Fitting a minibinder to a bacterial tRNA methyltransferase

A site that mixes an exposed loop with helices poses a double chemical problem: polar backbone groups need partners when water is displaced, while nonpolar side chains need a complementary surface. Such a site, on a bacterial tRNA (guanine-N(1)-)-methyltransferase C-terminal domain-containing protein, was the target of a helical minibinder of 67 residues.

Target sequence: MQLMFYIALIHYPVYDKNHNIIGTAITSLDIHDIARVCKTYAVKKFFVITPFESQKLLCEKIINHWTDGYGAQYNPSRKEAFESVSVVNDLETALKEIKAAEGKEPLKIVTAARSFDKSISCQELGKIISTGEKPAILLFGTGWGLEESFIKDSDIILKPISGTNSYNHLSARSAVAIILDRLLGKDS

Starting binder: MEDLSELDKMKDDDEILEFIRRAAAAGQYKEIMDFLMFDSENGEDYNNILFQKDEGLQLKIADEYFQ

Modelled complex:
């Protein structure tokens, strides 16, 4: 049974290093790497969230290169990964799509660079998700983090990834891969 | 033709943007995209500068790269 599990990469609203609300640019590297990781762990859909027309056009060009163009003929396995990528204006649109597909409101799970008193581990989150009762969407920020309302309106806050020292500057695509493996990976 | 490694010596966003504009005017579209994605640790910052200050150029570079 495939879990009702979704990923969102949020480009707006996020913070810059000075705590101003900004939008961030779509990158081909994020789209490419996250789509393939999501396919590897059977994530049902990867949402790219941006209201900016230039960035939606950019995202579509990247996706179309791998689904309909020369890239699709050259590497069919990449085409399969990109077919589950969707660019939408905002989180609310993604939530409506999930509810329509699954019949239930999804749990909103945020990732953050800092821990909160109510933050939970990947192990604890894995237990919640494995019940299969509700869809879940895991929200990742770009820039210097998600705008504060995402945390306020979340159902679950996931503890930040900790390494072996104080260095903690992972790219979004690396954070997605680490968290998906901790939640859904098989010990081999 | 511009030496794209010079970007990593720059701190001013307007200087960075003008350098990328000169490289694009010289036809270095594929080189710009390769540098931003693979060769520079600051590539996401430069891509954000493009998006925020000259999104038309950002799209042009992508159009040339993904032909």
């Amino acid at each position: 049974m495939q879990l009702m599990f979704y990923i969102a990469l949020i480009h707006y609203p996020v913070y810059d290093k000075n705590h101003n609300i900004i939008g961030t640019a779509i990158t081909s590297l994020d789209i490419h790497d996250i789509a393939r990781v999501c396919k590897t762990y059977a994530v049902k859909k990867f949402f790219v969230i941006t209201p900016f027309e230039s960035q939606k056009l950019l995202c579509e060009k990247i996706i179309n290169h791998w689904t309909d163009g020369y890239g699709a003929q050259y590497n069919p396995s990449r085409k399969e990964a990109f077919e589950s990528v969707s660019v939408v204006n905002d989180l609310e649109t993604a939530l409506k799509e999930i509810k329509a597909a699954e019949g239930k409101e999804p749990l909103k799970i945020v990732t953050a660079a800092r821990s909160f008193d109510k933050s939970i581990s990947c192990q604890e989150l894995g237990k919640i998700i494995s019940t299969g009762e509700k869809p879940a969407i895991l929200l990742f920020g770009t820039g210097w983090g998600l705008e504060e309302s995402f945390i306020k309106d979340s159902d679950i806050i996931l503890k930040p990834i900790s390494g072996t020292n104080s260095y903690n500057h992972l790219s979004a695509r690396s954070a997605v891969a680490i968290i998906l493996d901790r939640l859904l990976g098989k010990d081999s | 033709m511009e030496d794209l490694s010079e970007l990593d010596k720059m701190k001013d966003d307007d200087e960075i943007l003008e350098f990328i504009r000169r490289a694009a005017a010289a036809g270095q579209y594929k080189e710009i995209m390769d540098f931003l994605m693979f060769d520079s640790e600051n590539g996401e910052d430069y891509n954000n500068i493009l998006f925020q200050k000259d999104e038309g150029l950002q799209l042009k570079i992508a159009d040339e790269y993904f032909q």

All structures, and all verdicts on binding, came from computation rather than measurement. Each mutant was made from the working design, the best binder so far, and compared with it. Replacements always refer to the binder.

The first mutant was p.Phe51Tyr + p.Asp63Glu. Phe51 lay against target Gly23, Thr24, Ala25, Phe52 and Gln55, while binder Asp63 formed a salt bridge with target Lys61. In this binder, the pair was predicted to reduce binding sharply. No reliable bound arrangement emerged, so contacts could not explain the loss, although burying a new hydroxyl may have been costly.

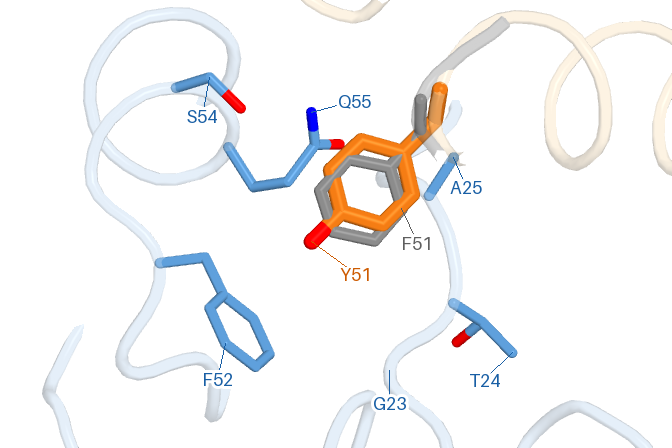
Position 51 in p.Phe51Tyr, with the old side chain gray, the new one orange, and target residues including Thr24, Ala25, Phe52 and Gln55 blue. The close-ups each come from a single predicted structure, whose polar contacts are dashed; the text follows the consensus of the predictions, so the two can differ.

The replacement p.Asn47Lys changed an amide that hydrogen-bonded to the backbone of target Ile26. Following it, the binder was expected to hold less tightly. Lys47 rested on target Thr27, and binder Phe38 met target Leu29. A long, charged side chain may have suited this loop poorly.

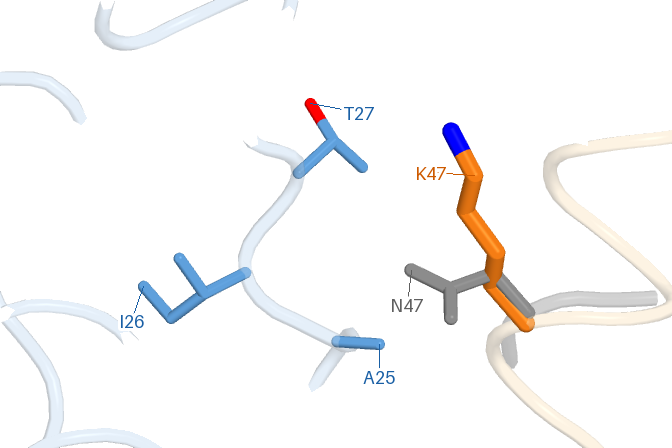
p.Asn47Lys beside target Ala25, Ile26 and Thr27.

In p.Asn47Ser + p.Phe66Tyr, the same asparagine changed along with a ring that touched target Ser28, Ile62 and His65. Here predicted binding improved, and the mutant became the working design. Ser47 only grazed target Ala25 and Thr27, whereas Tyr66 hydrogen-bonded to target Ser28 and lay against Lys61, Ile62 and His65. Adding a polar partner while keeping the ring plausibly helped, but neither replacement was tested alone.

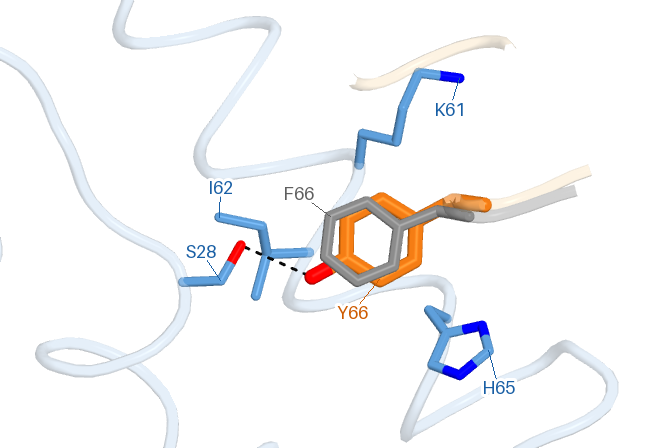
p.Phe66Tyr with target Ser28, Lys61, Ile62 and His65.

Next, p.Phe51Leu replaced the ring that reached from target Gly23, Thr24 and Ala25 across to Phe52 and Gln55. The short version was likely worse binding. Leu51 kept these partners except Gly23. Elsewhere the binder gained contact with target Ile22 and Leu29 but lost some with Leu58 and His65. Leucine probably filled the space less well than a flat ring.

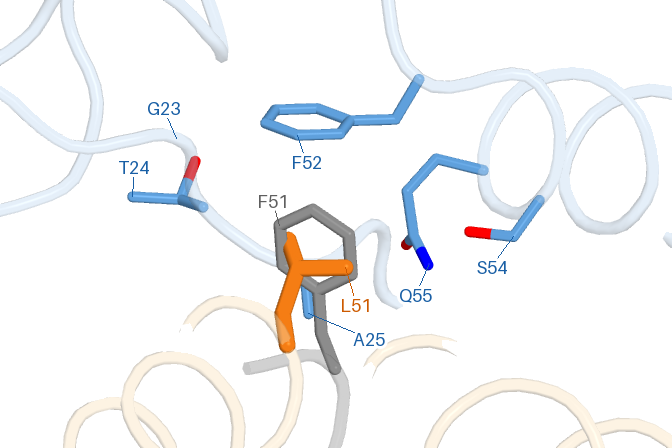
p.Phe51Leu among target Gly23, Thr24, Ala25, Phe52 and Gln55.

The mutant p.Asn48Met + p.Phe51Thr + p.Glu55Gln altered that ring and two polar residues. Asn48 touched target Thr24 and hydrogen-bonded to the Ala25 backbone, while Glu55 hydrogen-bonded to target Ser54. In this binder, the combination greatly reduced modelled binding. The binder shifted, Met48 took over much of the ring's surface, and Thr51 hydrogen-bonded to target Gln55. The bond to target Ser54 and packing on Leu58 disappeared, suggesting that local gains cost the wider fit.

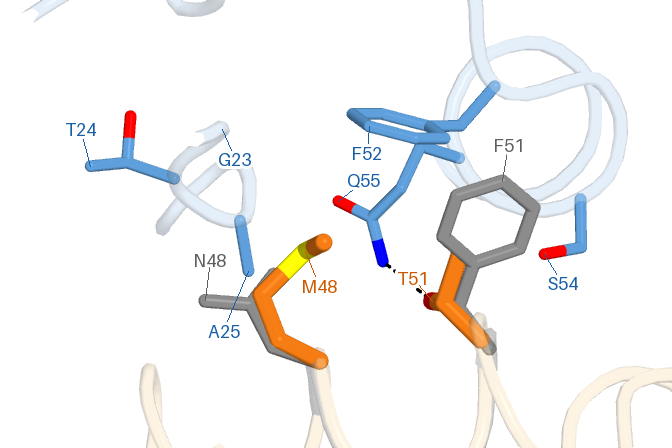
p.Phe51Thr and p.Asn48Met near target Thr24, Ala25, Phe52 and Gln55, with the old binder laid onto the new pose.

With p.Asn48Trp + p.Leu59Phe + p.Tyr66Ile, the changes fell on the partner of target Ala25, a leucine resting on target Ser54 and Leu58, and the tyrosine bonded to target Ser28. Following them, the binder was expected to hold far less tightly. It found no dependable placement. Crowding by the larger rings was possible, but blame could not be assigned.

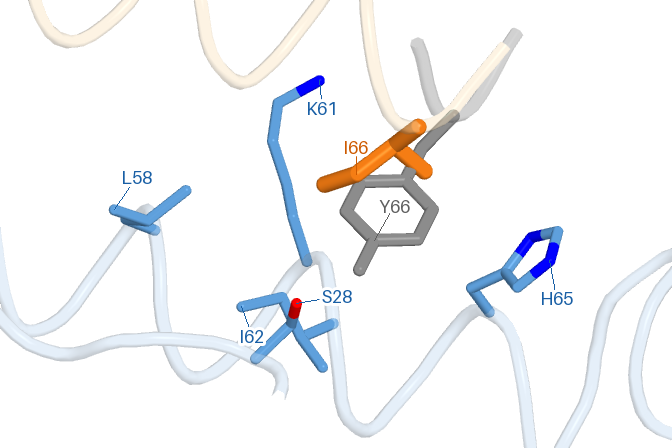
p.Tyr66Ile with target Ser28, Lys61, Ile62 and His65.

On its own, p.Asp63Glu lengthened the acid paired with target Lys61. On this matter, computed binding was essentially unaffected, and the working design stood. Glu63 touched the lysine without a salt bridge, and binder Leu59 reached target Leu57. The bridge thus seemed dispensable, which pointed to Tyr51 as the likelier problem in the first mutant.

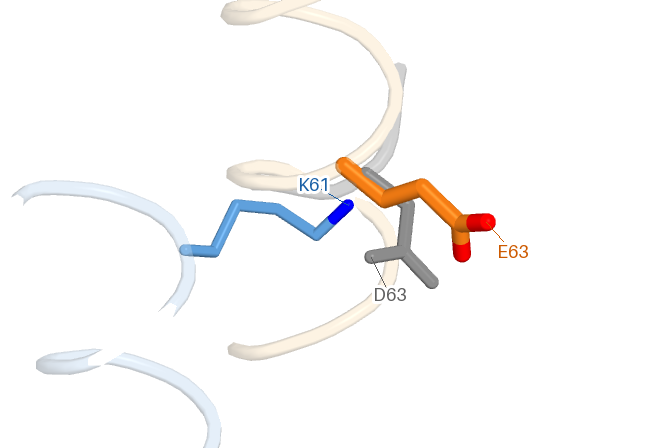
p.Asp63Glu beside target Lys61.

In p.Glu55Asp + p.Leu59Asp, both old residues touched target Ser54, and the leucine also covered Leu58. In short, binding was likely much worse. Asp55 kept the hydrogen bond, but Asp59 merely brushed target Ser54 and Lys61, and binder Gln58 also left target Leu58. A carboxylate, which is costly to strip of water, was probably a poor cover for this nonpolar patch.

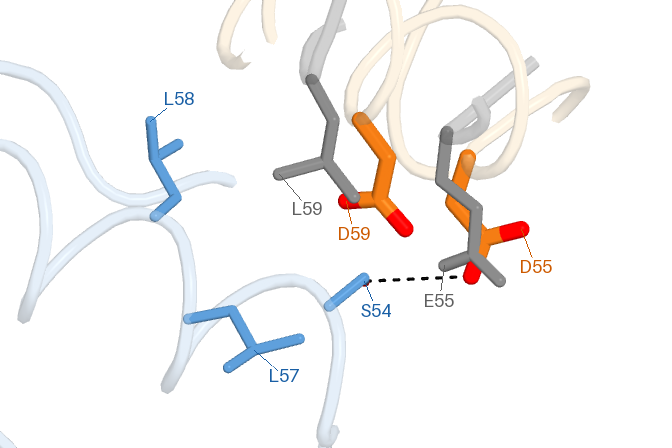
p.Leu59Asp and p.Glu55Asp facing target Ser54, Leu57 and Leu58.

The pair p.Asn48Val + p.Leu59Tyr again changed the partners of target Ala25 and Leu58. In this binder, it was predicted to weaken binding severely. No trustworthy complex was available to inspect, though a valine side chain cannot make the hydrogen bond that asparagine supplied.

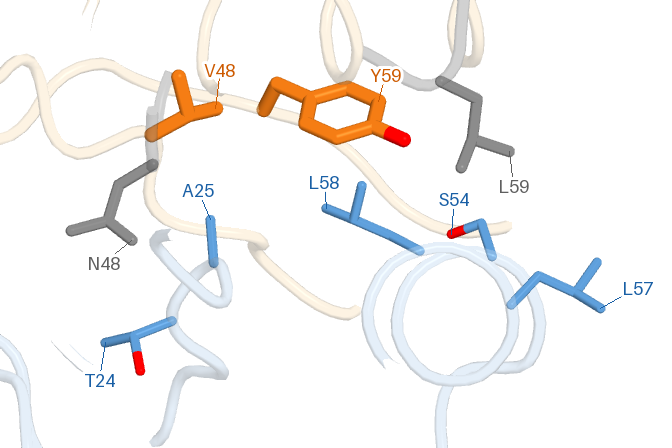
p.Asn48Val and p.Leu59Tyr with target Thr24, Ala25, Ser54, Leu57 and Leu58.

In p.Gln52Phe + p.Leu59Tyr, the same leucine changed along with a glutamine bonded to the backbone of target Gly23. Afterwards, the binder was expected to hold less tightly. The new phenylalanine lost that bond and only skimmed target Ile22 and Gly23, while Tyr59 lay on target Leu57, Leu58 and Lys61. Tyrosine could therefore be accommodated, hinting that Val48 had contributed to the previous loss. Here the missing backbone bond may have mattered.

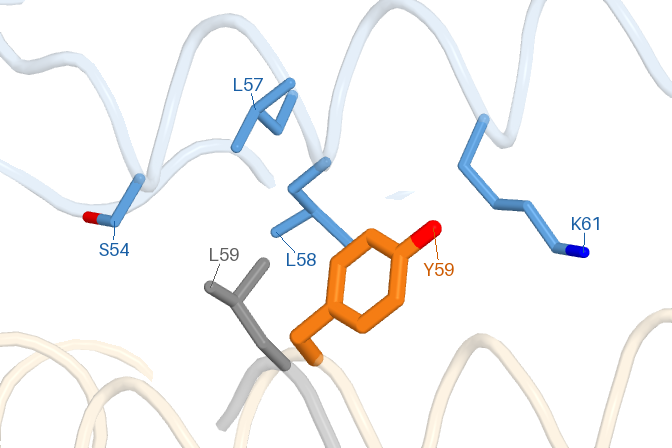
p.Leu59Tyr against target Ser54, Leu57, Leu58 and Lys61.

The single replacement p.Asn48His changed the amide that touched target Thr24 and bonded to Ala25. On this point, predicted binding suffered. His48 made only glancing contact from target Ile22 to Ala25. Although histidine can form hydrogen bonds, its ring apparently lacked the geometry this backbone required.

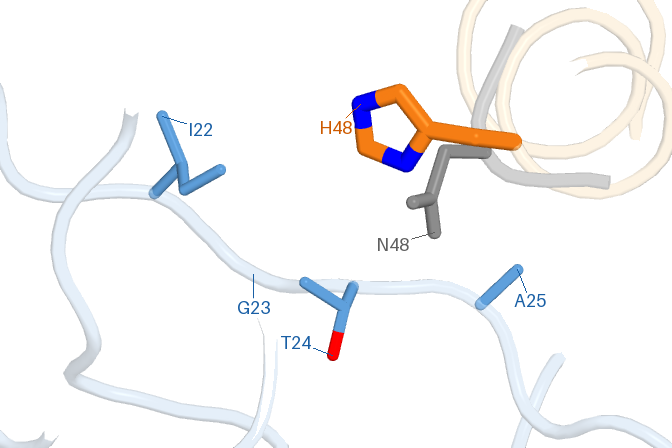
p.Asn48His along target Ile22, Gly23, Thr24 and Ala25.

Then came p.Gln52Tyr + p.Glu55Pro + p.Gly56Lys. Gln52 bonded to target Gly23 and Glu55 to target Ser54, while Gly56 had no lasting partner. The short version was likely better binding, and all three were carried forward. Tyr52 kept the backbone bond and also pressed against the glycine, Pro55 hardly met the serine, and Lys56 found no stable contact. Combining packing with a hydrogen bond may have helped, as may a stiffer binder backbone, but the contributions were not separated.

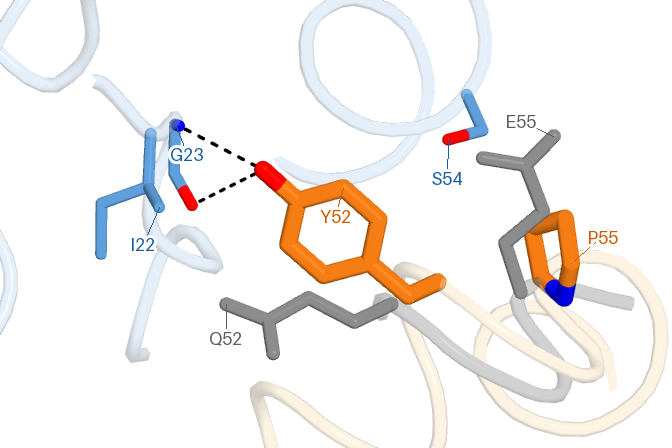
p.Gln52Tyr and p.Glu55Pro near target Ile22, Gly23 and Ser54.

The replacement p.Glu2Leu affected a loop residue with no persistent target contact. In this binder, it did not appreciably alter predicted binding and was not kept. Leu2 was likewise unengaged, presumably because it lay away from the interface.

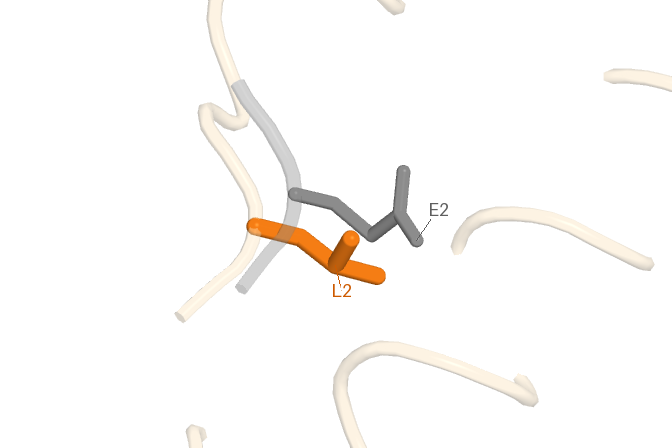
p.Glu2Leu, with no target residue near enough to draw.

With p.Gln58Arg, a cation replaced an amide that hydrogen-bonded to target Gln55 and rested on target Leu58. Following this, the binder was expected to hold less tightly. Arg58 kept the packing but lost the bond. New contacts elsewhere, with target Ser28 and Lys61, apparently did not make up for that amide pairing.

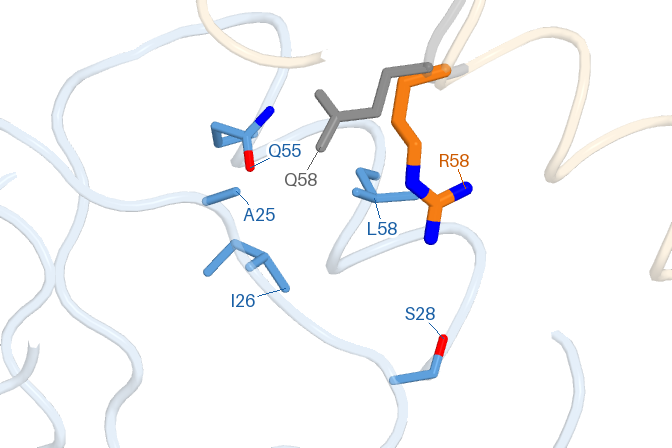
p.Gln58Arg among target Ala25, Ile26, Ser28, Gln55 and Leu58.

In the binder's third helix, p.Met37Lys changed a residue that lightly touched target Ser28 and Leu29. Here modelled binding suffered. Lys37 settled against the serine, and binder Tyr66 lost its hydrogen bond to it. The charged side chain may have disturbed that pairing, or suited the nearby leucine less well than methionine.

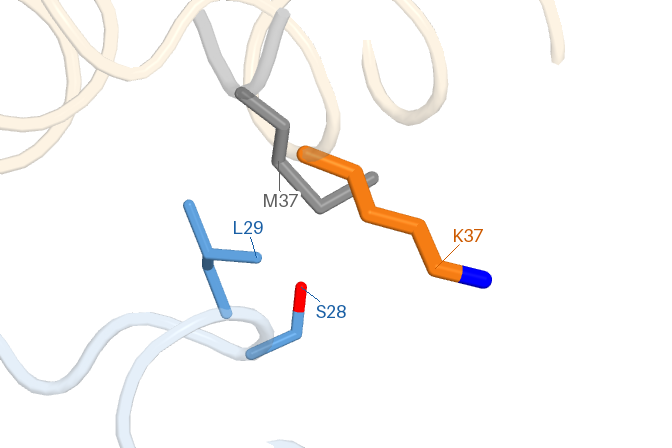
p.Met37Lys beside target Ser28 and Leu29.

The mutant p.Phe51Val + p.Gln58Ala + p.Ala62Leu shrank two partners of target Gln55 and enlarged an alanine that grazed target Leu58 and Lys61. In short, binding was likely far worse. Val51 lost target Gly23 and Thr24, Ala58 scarcely reached the target, and Leu62 covered target Ser54, Leu57 and Leu58. The binder shifted, and its Tyr52 bonded to the backbone of target Ile21 instead of Gly23. Bulk added in one place seemingly could not replace bulk removed from another.

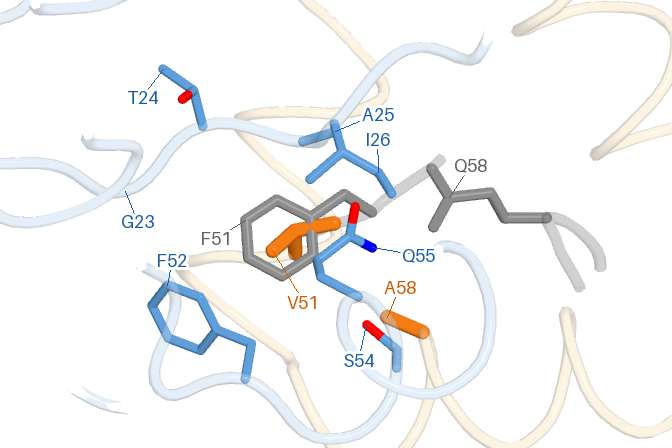
p.Phe51Val and p.Gln58Ala with target Gly23 to Ile26, Phe52, Ser54 and Gln55.

Neither acid changed in p.Glu18Ala + p.Asp39Glu had a regular partner on the target. In this binder, the pair left computed binding about the same and was not retained. The new residues made no lasting contacts either, which probably explained the indifference.

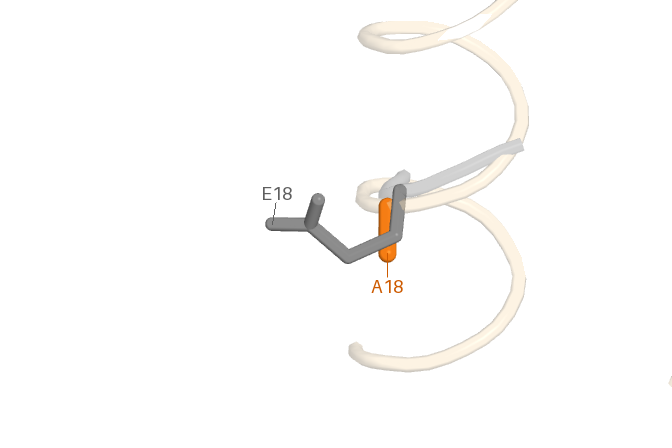
p.Glu18Ala, with no target residue within drawing range.

The replacement p.Met33His changed a third-helix residue that also lacked a stable target contact. Following it, the binder was expected to hold more tightly, and this became the working design. His33 hydrogen-bonded to target Ser28, binder Met37 settled onto target Thr27 and Ser28, and binder Leu59 reached target Lys61. The new bond plausibly secured this edge of the interface.

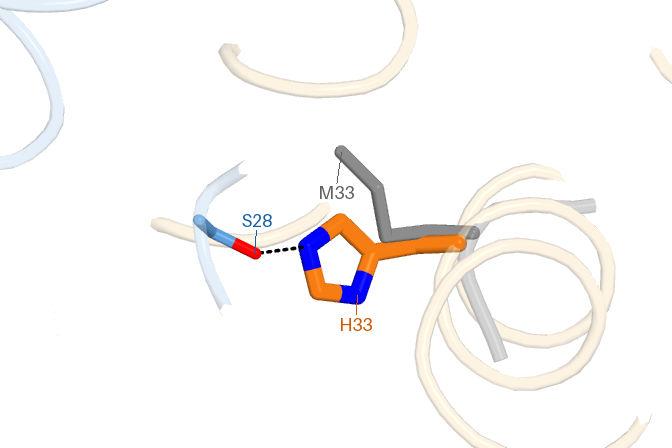
p.Met33His beside target Ser28.

The best design overall carried p.Met33His + p.Asn47Ser + p.Gln52Tyr + p.Glu55Pro + p.Gly56Lys + p.Phe66Tyr. It was predicted to bind far better than the start, with a confidently modelled interface.

Final binder: MEDLSELDKMKDDDEILEFIRRAAAAGQYKEIHDFLMFDSENGEDYSNILFYKDPKLQLKIADEYYQ

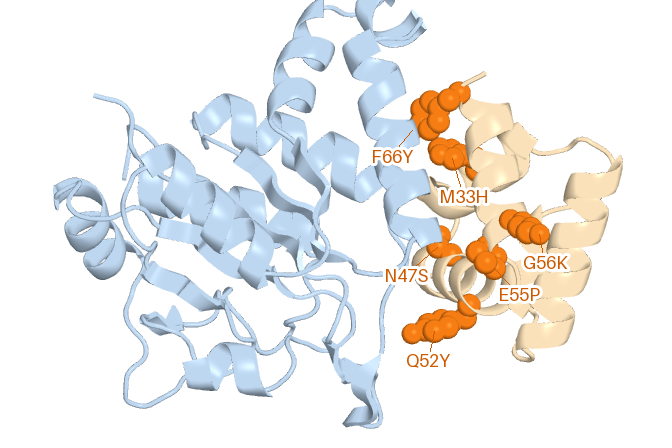
The whole final complex, with the target pale blue, the binder pale orange, and side chains that differ from the start as orange spheres.

Along the target's loop, the predictions favored binder side chains that hydrogen-bonded to backbone: Asn48 for target Ala25, and Tyr52 for target Gly23. Beside them they favored binder Phe51, an unsubstituted ring spanning that loop and target Phe52 and Gln55. Along the target's helix, they favored a neutral amide at binder position 58, leucine at 59 over target Leu57 and Leu58, and an aromatic ring at 66 against target Ile62 and His65. Near target Ser28, they preferred a hydrogen-bonding histidine at binder position 33 and methionine at 37.

The predictions disfavored positive charges at binder positions 37, 47 and 58, and probably an acid at 59. Every mutant that altered binder Asn48, Phe51 or Leu59 lost predicted affinity, although Leu59 was never changed alone. The salt bridge at binder position 63 appeared less important, and mutants that changed only residues remaining clear of the target made little difference.